Substitutions in a minibinder against a STAS domain protein

A tryptophan projects from one helix of the target, a STAS domain-containing protein from Actinomycetes, with a loop on one side and a second helix nearby. The binder facing it is a helical miniprotein of 81 residues. Every structure and binding effect described here is predicted by computation, not measured.

Target sequence: MDIVSDGNILVLHGAFDVRSTWEVRNAIYEHLEGRDDLVIDMTEVSTIDLTALRLLAVATRHAWLSGHHLTVRNPGPSVRRMAHLARLAHAIEVERVAASA

Starting binder: SNKDKELEKAFKDIFELNIKLLEEAEKDPNSKFTKLSIQLQREFFEINYESYLELFQKGELTQEELKKQIKQFQKAAKKLQ

Folding the sequences together gives this model.
Amino acid sequence: MDIVSDGNILVLHGAFDVRSTWEVRNAIYEHLEGRDDLVIDMTEVSTIDLTALRLLAVATRHAWLSGHHLTVRNPGPSVRRMAHLARLAHAIEVERVAASA
Amino acid sequence: SNKDKELEKAFKDIFELNIKLLEEAEKDPNSKFTKLSIQLQREFFEINYESYLELFQKGELTQEELKKQIKQFQKAAKKLQ
């Protein structure tokens, strides 16, 4: 898993699963200490598992309790389906992207 | 195997150390961690510990993979000390 920090955006590359949760969690923690909103860009995420979804849900709730928003950008259809099947879709906030012309 | 039980014990011990250090950081007025960041760390530690232990006990993680997780918890504990 490679993570690129670009301001308030964490761009994730590769598998976001139990083997990469520490890297993603550490990056999220650093941003939440800065007290900023955070975007998790999943455009380049190849796979996700339940452990990673649970971590996103927990981080979303904690950002909200601290007065900030954690949003997921470009989660893809498989991620959305897994969140729905795991009953976590309501616990994860997906960034609304305006449709391009 | 006996190696599996040794690794599970080591994993539990380092997880419990991290939880104890978070409790101590919460009481410390000079801590560099906020109460919310401590709550986030605690919940993340719990999720990772439970998930890795379950997968290891099912045979879905190797000993090497569990050792890597133990090292991650050791690094986290060093940051909390």
């Amino acid at each position: 898993m490679d993570i690129v920090s670009d301001g308030n955006i964490l761009v994730l590359h590769g598998a976001f699963d139990v083997r990469s949760t520490w890297e993603v969690r550490n990056a999220i923690y650093e941003h939440l200490e800065g007290r900023d909103d955070l975007v998790i860009d999943m455009t380049e995420v190849s796979t996700i598992d339940l452990t990673a979804l649970r971590l996103l849900a927990v981080a979303t709730r904690h950002a909200w309790l601290s007065g900030h928003h954690l949003t997921v950008r470009n989660p893809g259809p498989s991620v959305r389906r897994m969140a729905h099947l795991a009953r976590l879709a309501h616990a994860i906030e997906v960034e609304r992207v305006a449709a391009s012309a | 195997s006996n190696k599996d039980k040794e690794l599970e014990k080591a994993f539990k011990d380092i997880f419990e150390l991290n939880i104890k250090l978070l409790e101590e950081a919460e009481k410390d007025p000079n801590s560099k961690f906020t109460k919310l960041s401590i709550q986030l760390q605690r919940e993340f530690f719990e999720i990772n510990y439970e998930s890795y232990l379950e997968l290891f006990q099912k045979g879905e993680l190797t000993q090497e993979e569990l050792k890597k997780q133990i090292k991650q918890f050791q690094k986290a504990a060093k940051k909390l000390q």

At the start, the binder's second helix lies across both target helices, and its third helix meets target Trp22 and Arg19. Each candidate is made from the current lead, the best design so far, and compared with it.

1. L55F changes a leucine in the binder's second helix that rests against Val18 in the target's loop. The candidate ranks about the same, and the starting design remains the current lead. Phenylalanine also lies against Val18, which suggests that either hydrophobic side chain can serve here.

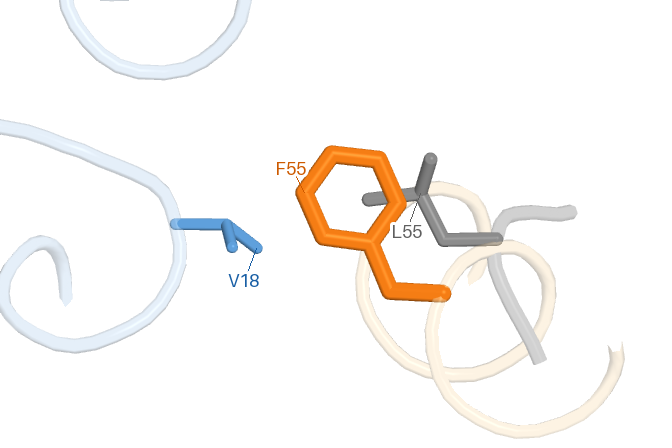
Binder substitution L55F beside target Val18, with the old side chain in gray, the new one in orange and the target in blue. Only one of the repeated predictions is pictured each time, with dashes for its possible hydrogen bonds; a bond that most other predictions lack is treated as absent in the text.

2. S37R and E65W come together. Binder Ser37, in the second helix, has no stable contact with the target, while Glu65, in the third, forms a salt bridge with target Arg19. The modelled interface deteriorates, and neither substitution is kept. Arg37 reaches target Tyr29 and pairs with Glu33, but Trp65 can only lean on Arg19. Losing the original charge pair may outweigh gaining the new one, although the two effects cannot be separated.

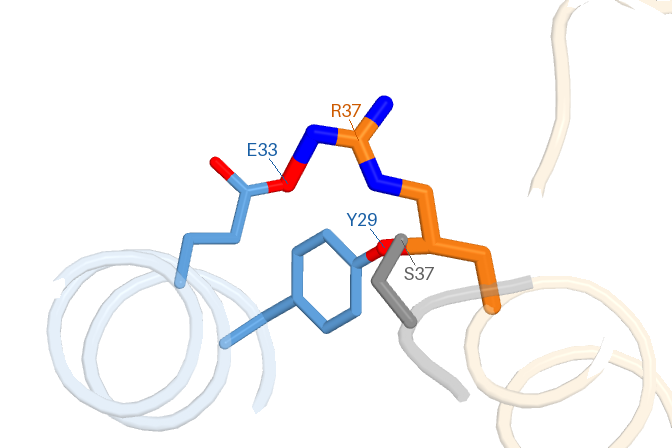
Binder substitution S37R with target Tyr29 and Glu33.

3. Q41I replaces a second-helix glutamine that only grazes target Arg25. The ranking is essentially unchanged, so Gln41 stays. Isoleucine touches Arg25 just as lightly, and its hydrocarbon surface apparently finds little to cover.

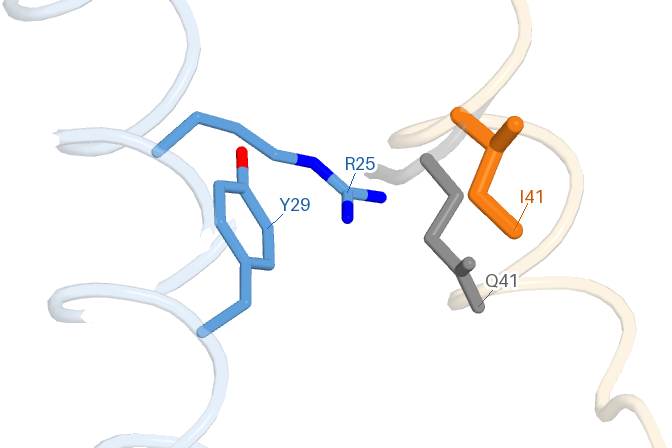
Binder substitution Q41I with target Arg25 and Tyr29.

4. E43S shortens a second-helix glutamate that lies against target Val58 and forms a salt bridge with Arg61. The candidate is level with the current lead by the score and is not adopted. Serine still meets Val58, but the salt bridge disappears, as does the contact of binder Phe44 with target Leu55. The bridge seems to contribute little, as is common for charge pairs that compete with water.

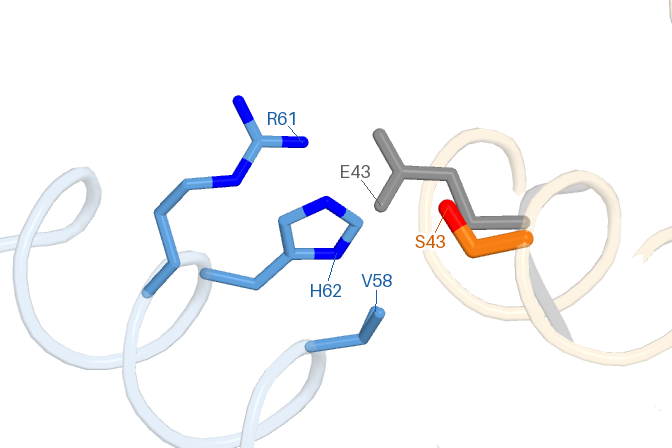
Binder substitution E43S with target Val58, Arg61 and His62.

5. S37A removes the hydroxyl from binder Ser37, which has no lasting partner on the target. The modelled interface holds steady, and serine is retained. Alanine makes no lasting contact either, so there is probably little to gain or lose.

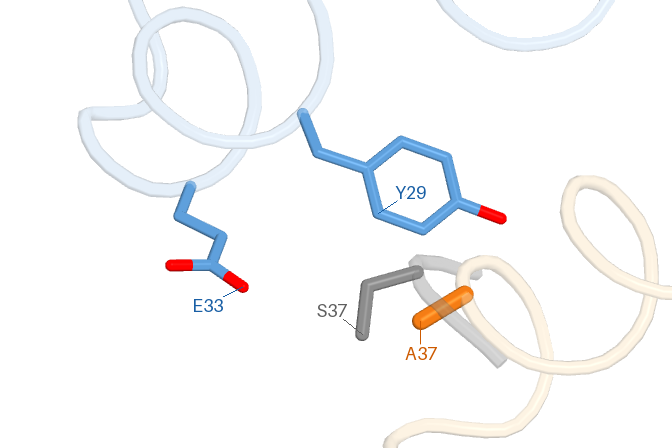
Binder substitution S37A with target Tyr29 and Glu33.

6. S51W acts on a second-helix serine that sits against target Val18 and hydrogen-bonds to Thr51. By the model, this candidate is far less likely to bind, and it is discarded. The binder can no longer be placed on the target with confidence, so no new contacts can be described. A plausible reading is that the indole cannot fit in a space suited to serine, whose hydroxyl is also sacrificed.

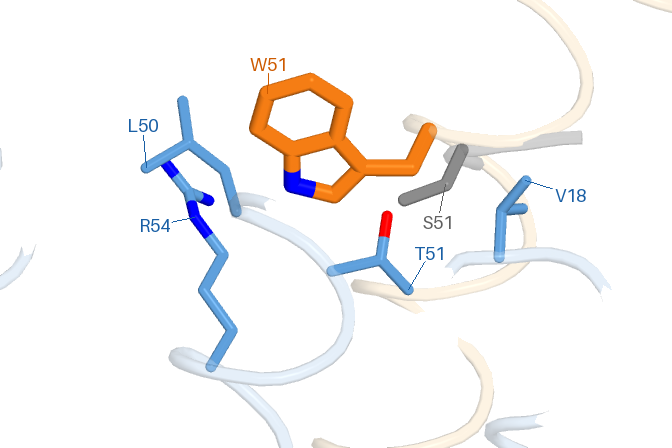
Binder substitution S51W with target Val18, Leu50, Thr51 and Arg54.

7. L40F alters a second-helix leucine that touches target Val58 and His62. The modelled interface improves greatly, and the candidate becomes the current lead. Phe40 keeps those partners and adds target Arg25, Tyr29, Leu32, Leu55 and Ala59, while binder Gln41 gains a hydrogen bond to Tyr29. The larger, flat ring appears to fill a groove between the two target helices, spanning a space where leucine reaches only one wall.

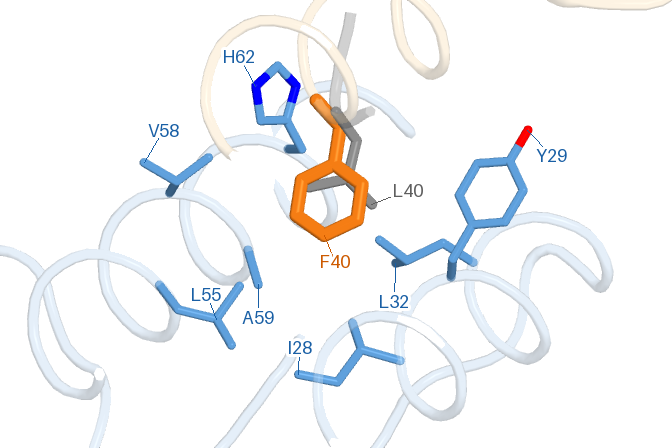
Binder substitution L40F with target Ile28, Tyr29, Leu32, Leu55, Val58, Ala59 and His62.

8. Y52V exchanges a second-helix tyrosine that presses on target Val18 and hydrogen-bonds to its backbone. The candidate ranks better, and Val52 is carried forward with Phe40. Valine only brushes Val18, but binder Gln69 now bonds to that backbone, and binder Glu65 settles against target Arg19. Removing the bulky ring may let the third helix approach the target loop, so that a contact surrendered at one position is recovered at another.

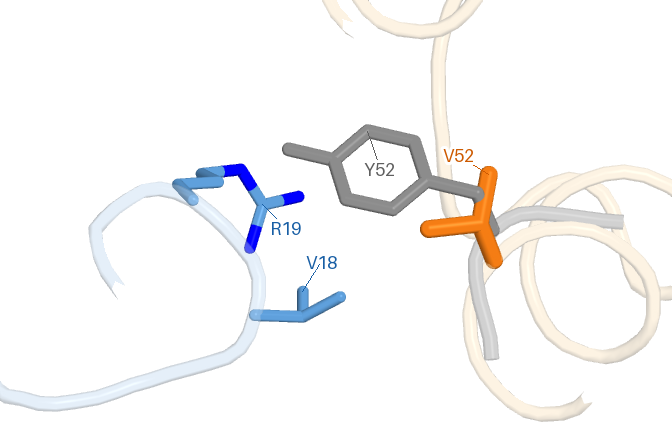
Binder substitution Y52V with target Val18 and Arg19.

9. L61V trims a leucine in the loop between the binder's second and third helices, where it now makes glancing contact with target Val18 and Arg19. The ranking hardly moves, and Leu61 remains. Valine skims the same residues, consistent with a peripheral position that tolerates a modest change in size.

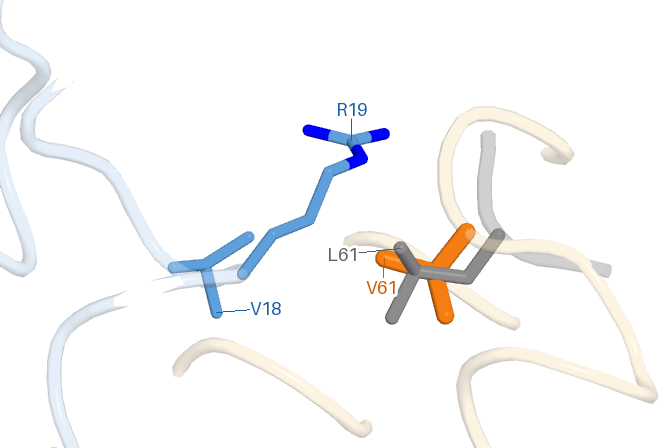
Binder substitution L61V with target Val18 and Arg19.

10. E43Y is combined with Q69H. In the current lead, binder Glu43 touches target Val58, pairs with Arg61 and hydrogen-bonds to His62; binder Gln69, in the third helix, hydrogen-bonds to target Trp22 and the Val18 backbone. The pair is far inferior by the score and is dropped. Tyr43 retains only the Val58 contact, His69 scarcely reaches Val18, and binder Glu50 loses a salt bridge with target Arg54. Polar contacts thus fail across the interface, which probably explains the fall, though neither substitution can be blamed alone.

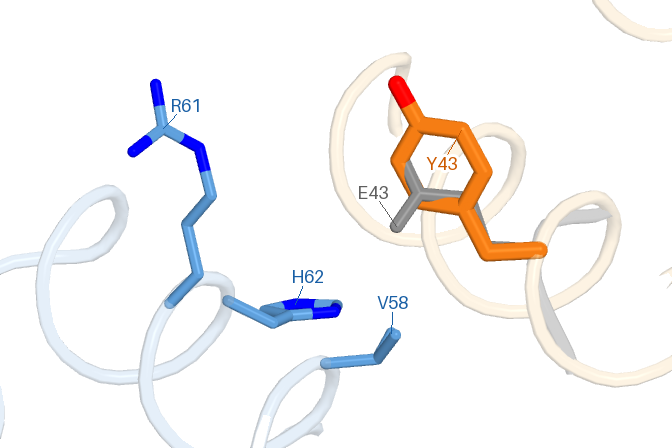
Binder substitution E43Y with target Val58, Arg61 and His62.

11. Q39E puts a negative charge in place of a second-helix glutamine that rests on target His62. The model finds binding about as likely as before, and the current lead stands. Glutamate touches His62 more faintly, which suggests that this contact bears little load.

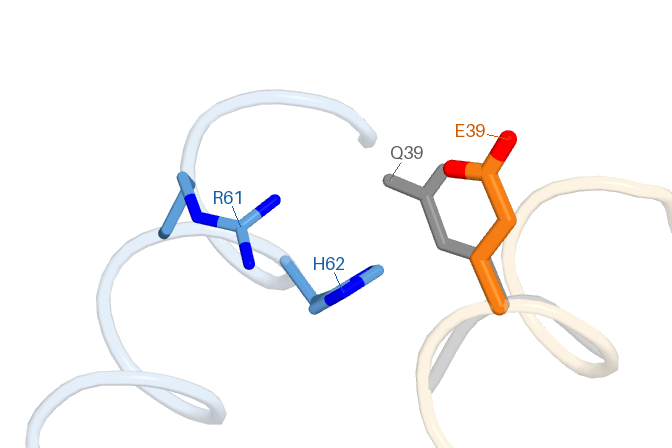
Binder substitution Q39E with target Arg61 and His62.

12. N48Q is combined with A76S. Binder Asn48, in the second helix, hydrogen-bonds to target Thr21, and binder Ala76, in the third, lies against target Trp22. The candidate is superior by the score, and both substitutions enter the current lead. Gln48 keeps the Thr21 bond, adds one to the backbone of target Val18 and lies alongside Trp22; Ser76 meets Trp22 as alanine does. Glutamine's extra methylene plausibly brings its amide within reach of the loop, but no candidate separates its contribution from that of serine.

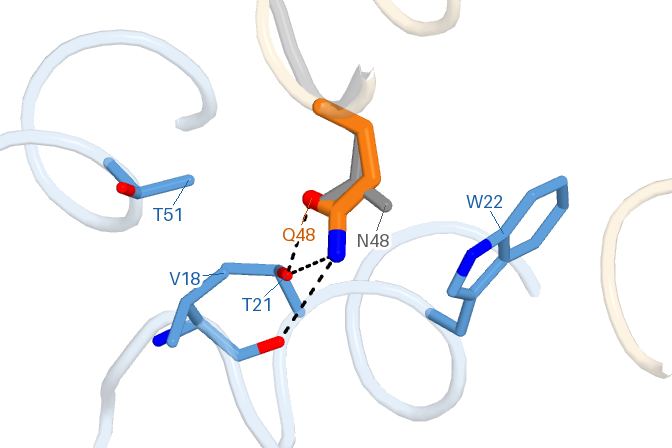
Binder substitution N48Q with target Val18, Thr21, Trp22 and Thr51.

13. F40L returns leucine to binder position 40, where phenylalanine contacts target Arg25, Tyr29, Leu55, Val58, Ala59 and His62. The candidate ranks worse, so Phe40 is kept. Leucine reaches only Val58 and His62, and binder Ile47 loses its hold on Val58. The result agrees with candidate 7 and supports the inference that bridging both target helices matters.

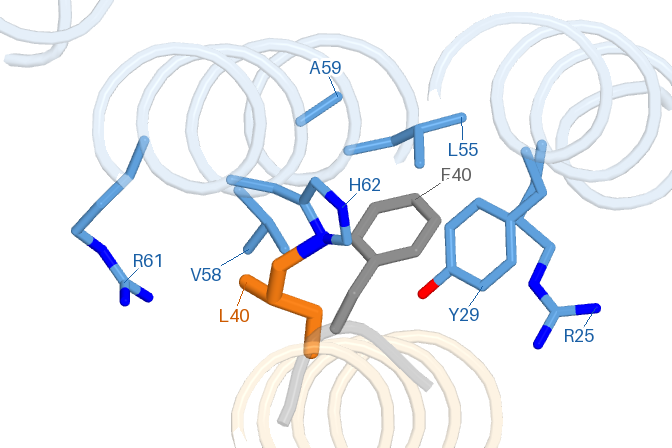
Binder substitution F40L with target Arg25, Tyr29, Leu55, Val58, Ala59, Arg61 and His62.

14. I47F enlarges a second-helix isoleucine seated against target Arg54 and Val58. The modelled interface neither improves nor deteriorates appreciably, and Ile47 stays. Phenylalanine keeps both partners and adds target Thr51 and Leu55. The contacts do not explain why this broader coverage brings no benefit.

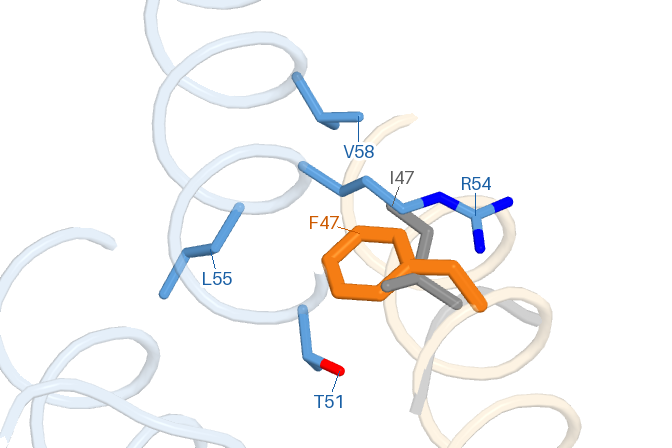
Binder substitution I47F with target Thr51, Arg54, Leu55 and Val58.

15. E60D shortens a binder loop glutamate whose backbone hydrogen-bonds to target Arg19. The two designs rank alike, leaving the current lead in place. Aspartate makes the same bond, presumably because a main-chain contact depends little on side-chain length.

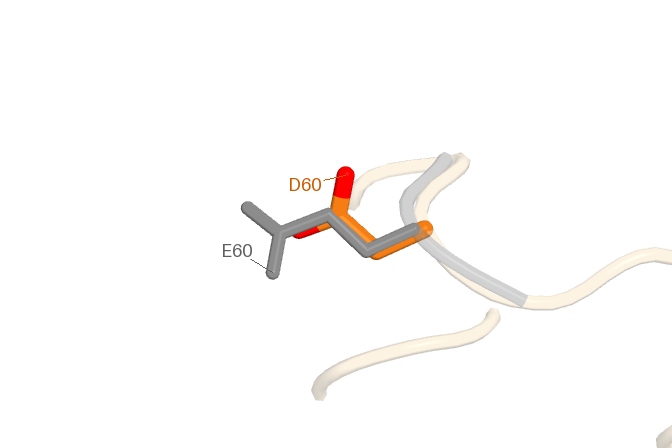
Binder substitution E60D, with no target residue near enough to be drawn.

16. Q69L replaces the third-helix glutamine that hydrogen-bonds to target Trp22 and the backbone of Val18. Binding becomes less likely, by the model, and Gln69 is retained. The leucine side chain cannot form either bond and only grazes Val18. Histidine loses the same bonds in candidate 10, so the position seems to need the reach and geometry of glutamine's amide, beyond polarity alone.

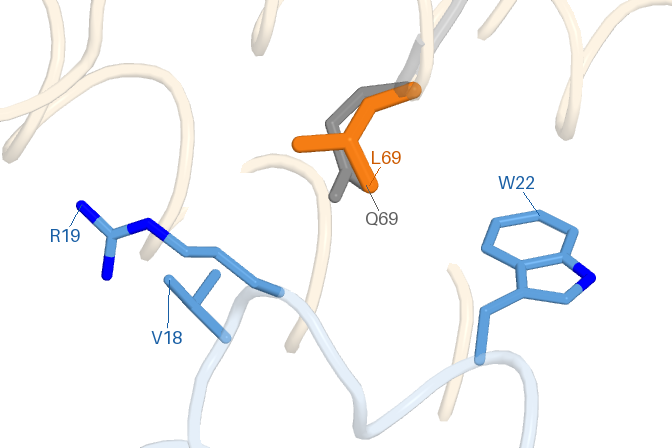
Binder substitution Q69L with target Val18, Arg19 and Trp22.

17. F33W changes a phenylalanine in the loop before the binder's second helix, where it lightly touches target Tyr29. By the score the candidate is comparable to the current lead, and it is not taken up. Tryptophan sits more fully against Tyr29, while binder Gln41 loses both its hydrogen bond and its packing with that residue. One contact may simply be traded for another.

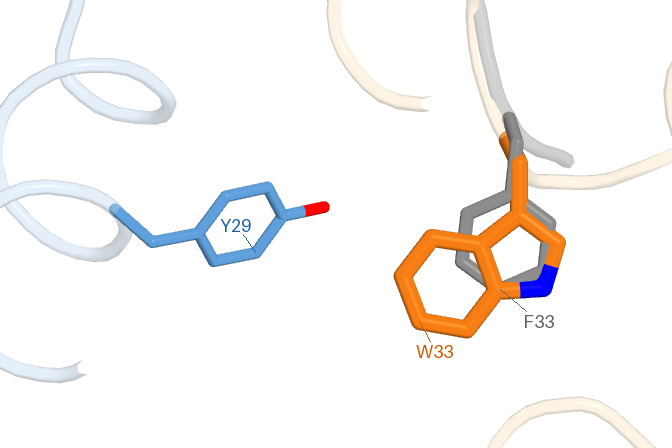
Binder substitution F33W with target Tyr29.

The best design overall is candidate 12, which carries L40F, N48Q, Y52V and A76S. It ranks far better than the start, and its interface is predicted with confidence.

Final binder: SNKDKELEKAFKDIFELNIKLLEEAEKDPNSKFTKLSIQFQREFFEIQYESVLELFQKGELTQEELKKQIKQFQKSAKKLQ

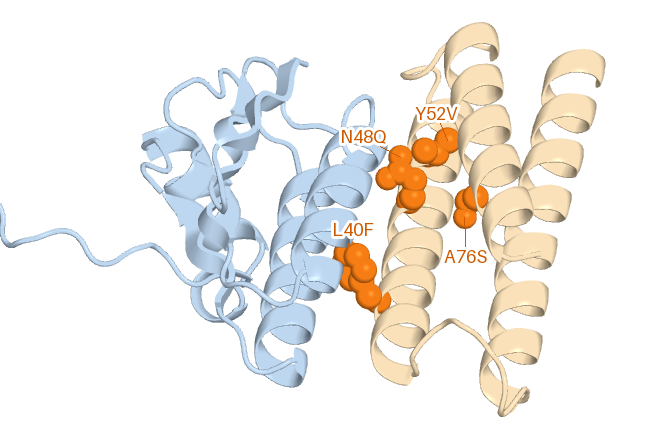
The whole final complex, with the target in pale blue, the binder in pale orange and the side chains that differ from the start as orange spheres.

The predictions favor a binder that engages two features of this target. The first is the groove between its helices, lined by Arg25, Tyr29, Leu55, Val58, Ala59 and His62. Phenylalanine at binder position 40 spans this groove and outranks leucine in both backgrounds tested, with binder Gln41 hydrogen-bonding to target Arg25 and Tyr29 beside it.

The second is target Trp22 with the adjoining loop. Binder Phe44, Phe45, Gln72 and Phe73 surround the indole, although none is tested by substitution. Here the predictions favor glutamine at binder position 69, bonding to both Trp22 and the Val18 backbone, and valine over tyrosine at position 52. Binder Gln48 and Ser76 are favored as a pair, and a small serine suits position 51, opposite target Thr51.

The substitutions to avoid, by the model, are tryptophan at binder position 51, leucine at 40 or 69, and the combinations S37R with E65W and E43Y with Q69H. The single substitutions tried at binder positions 33, 37, 39, 41, 43, 47, 55, 60 and 61 make little predicted difference, even when they add packing or remove a salt bridge.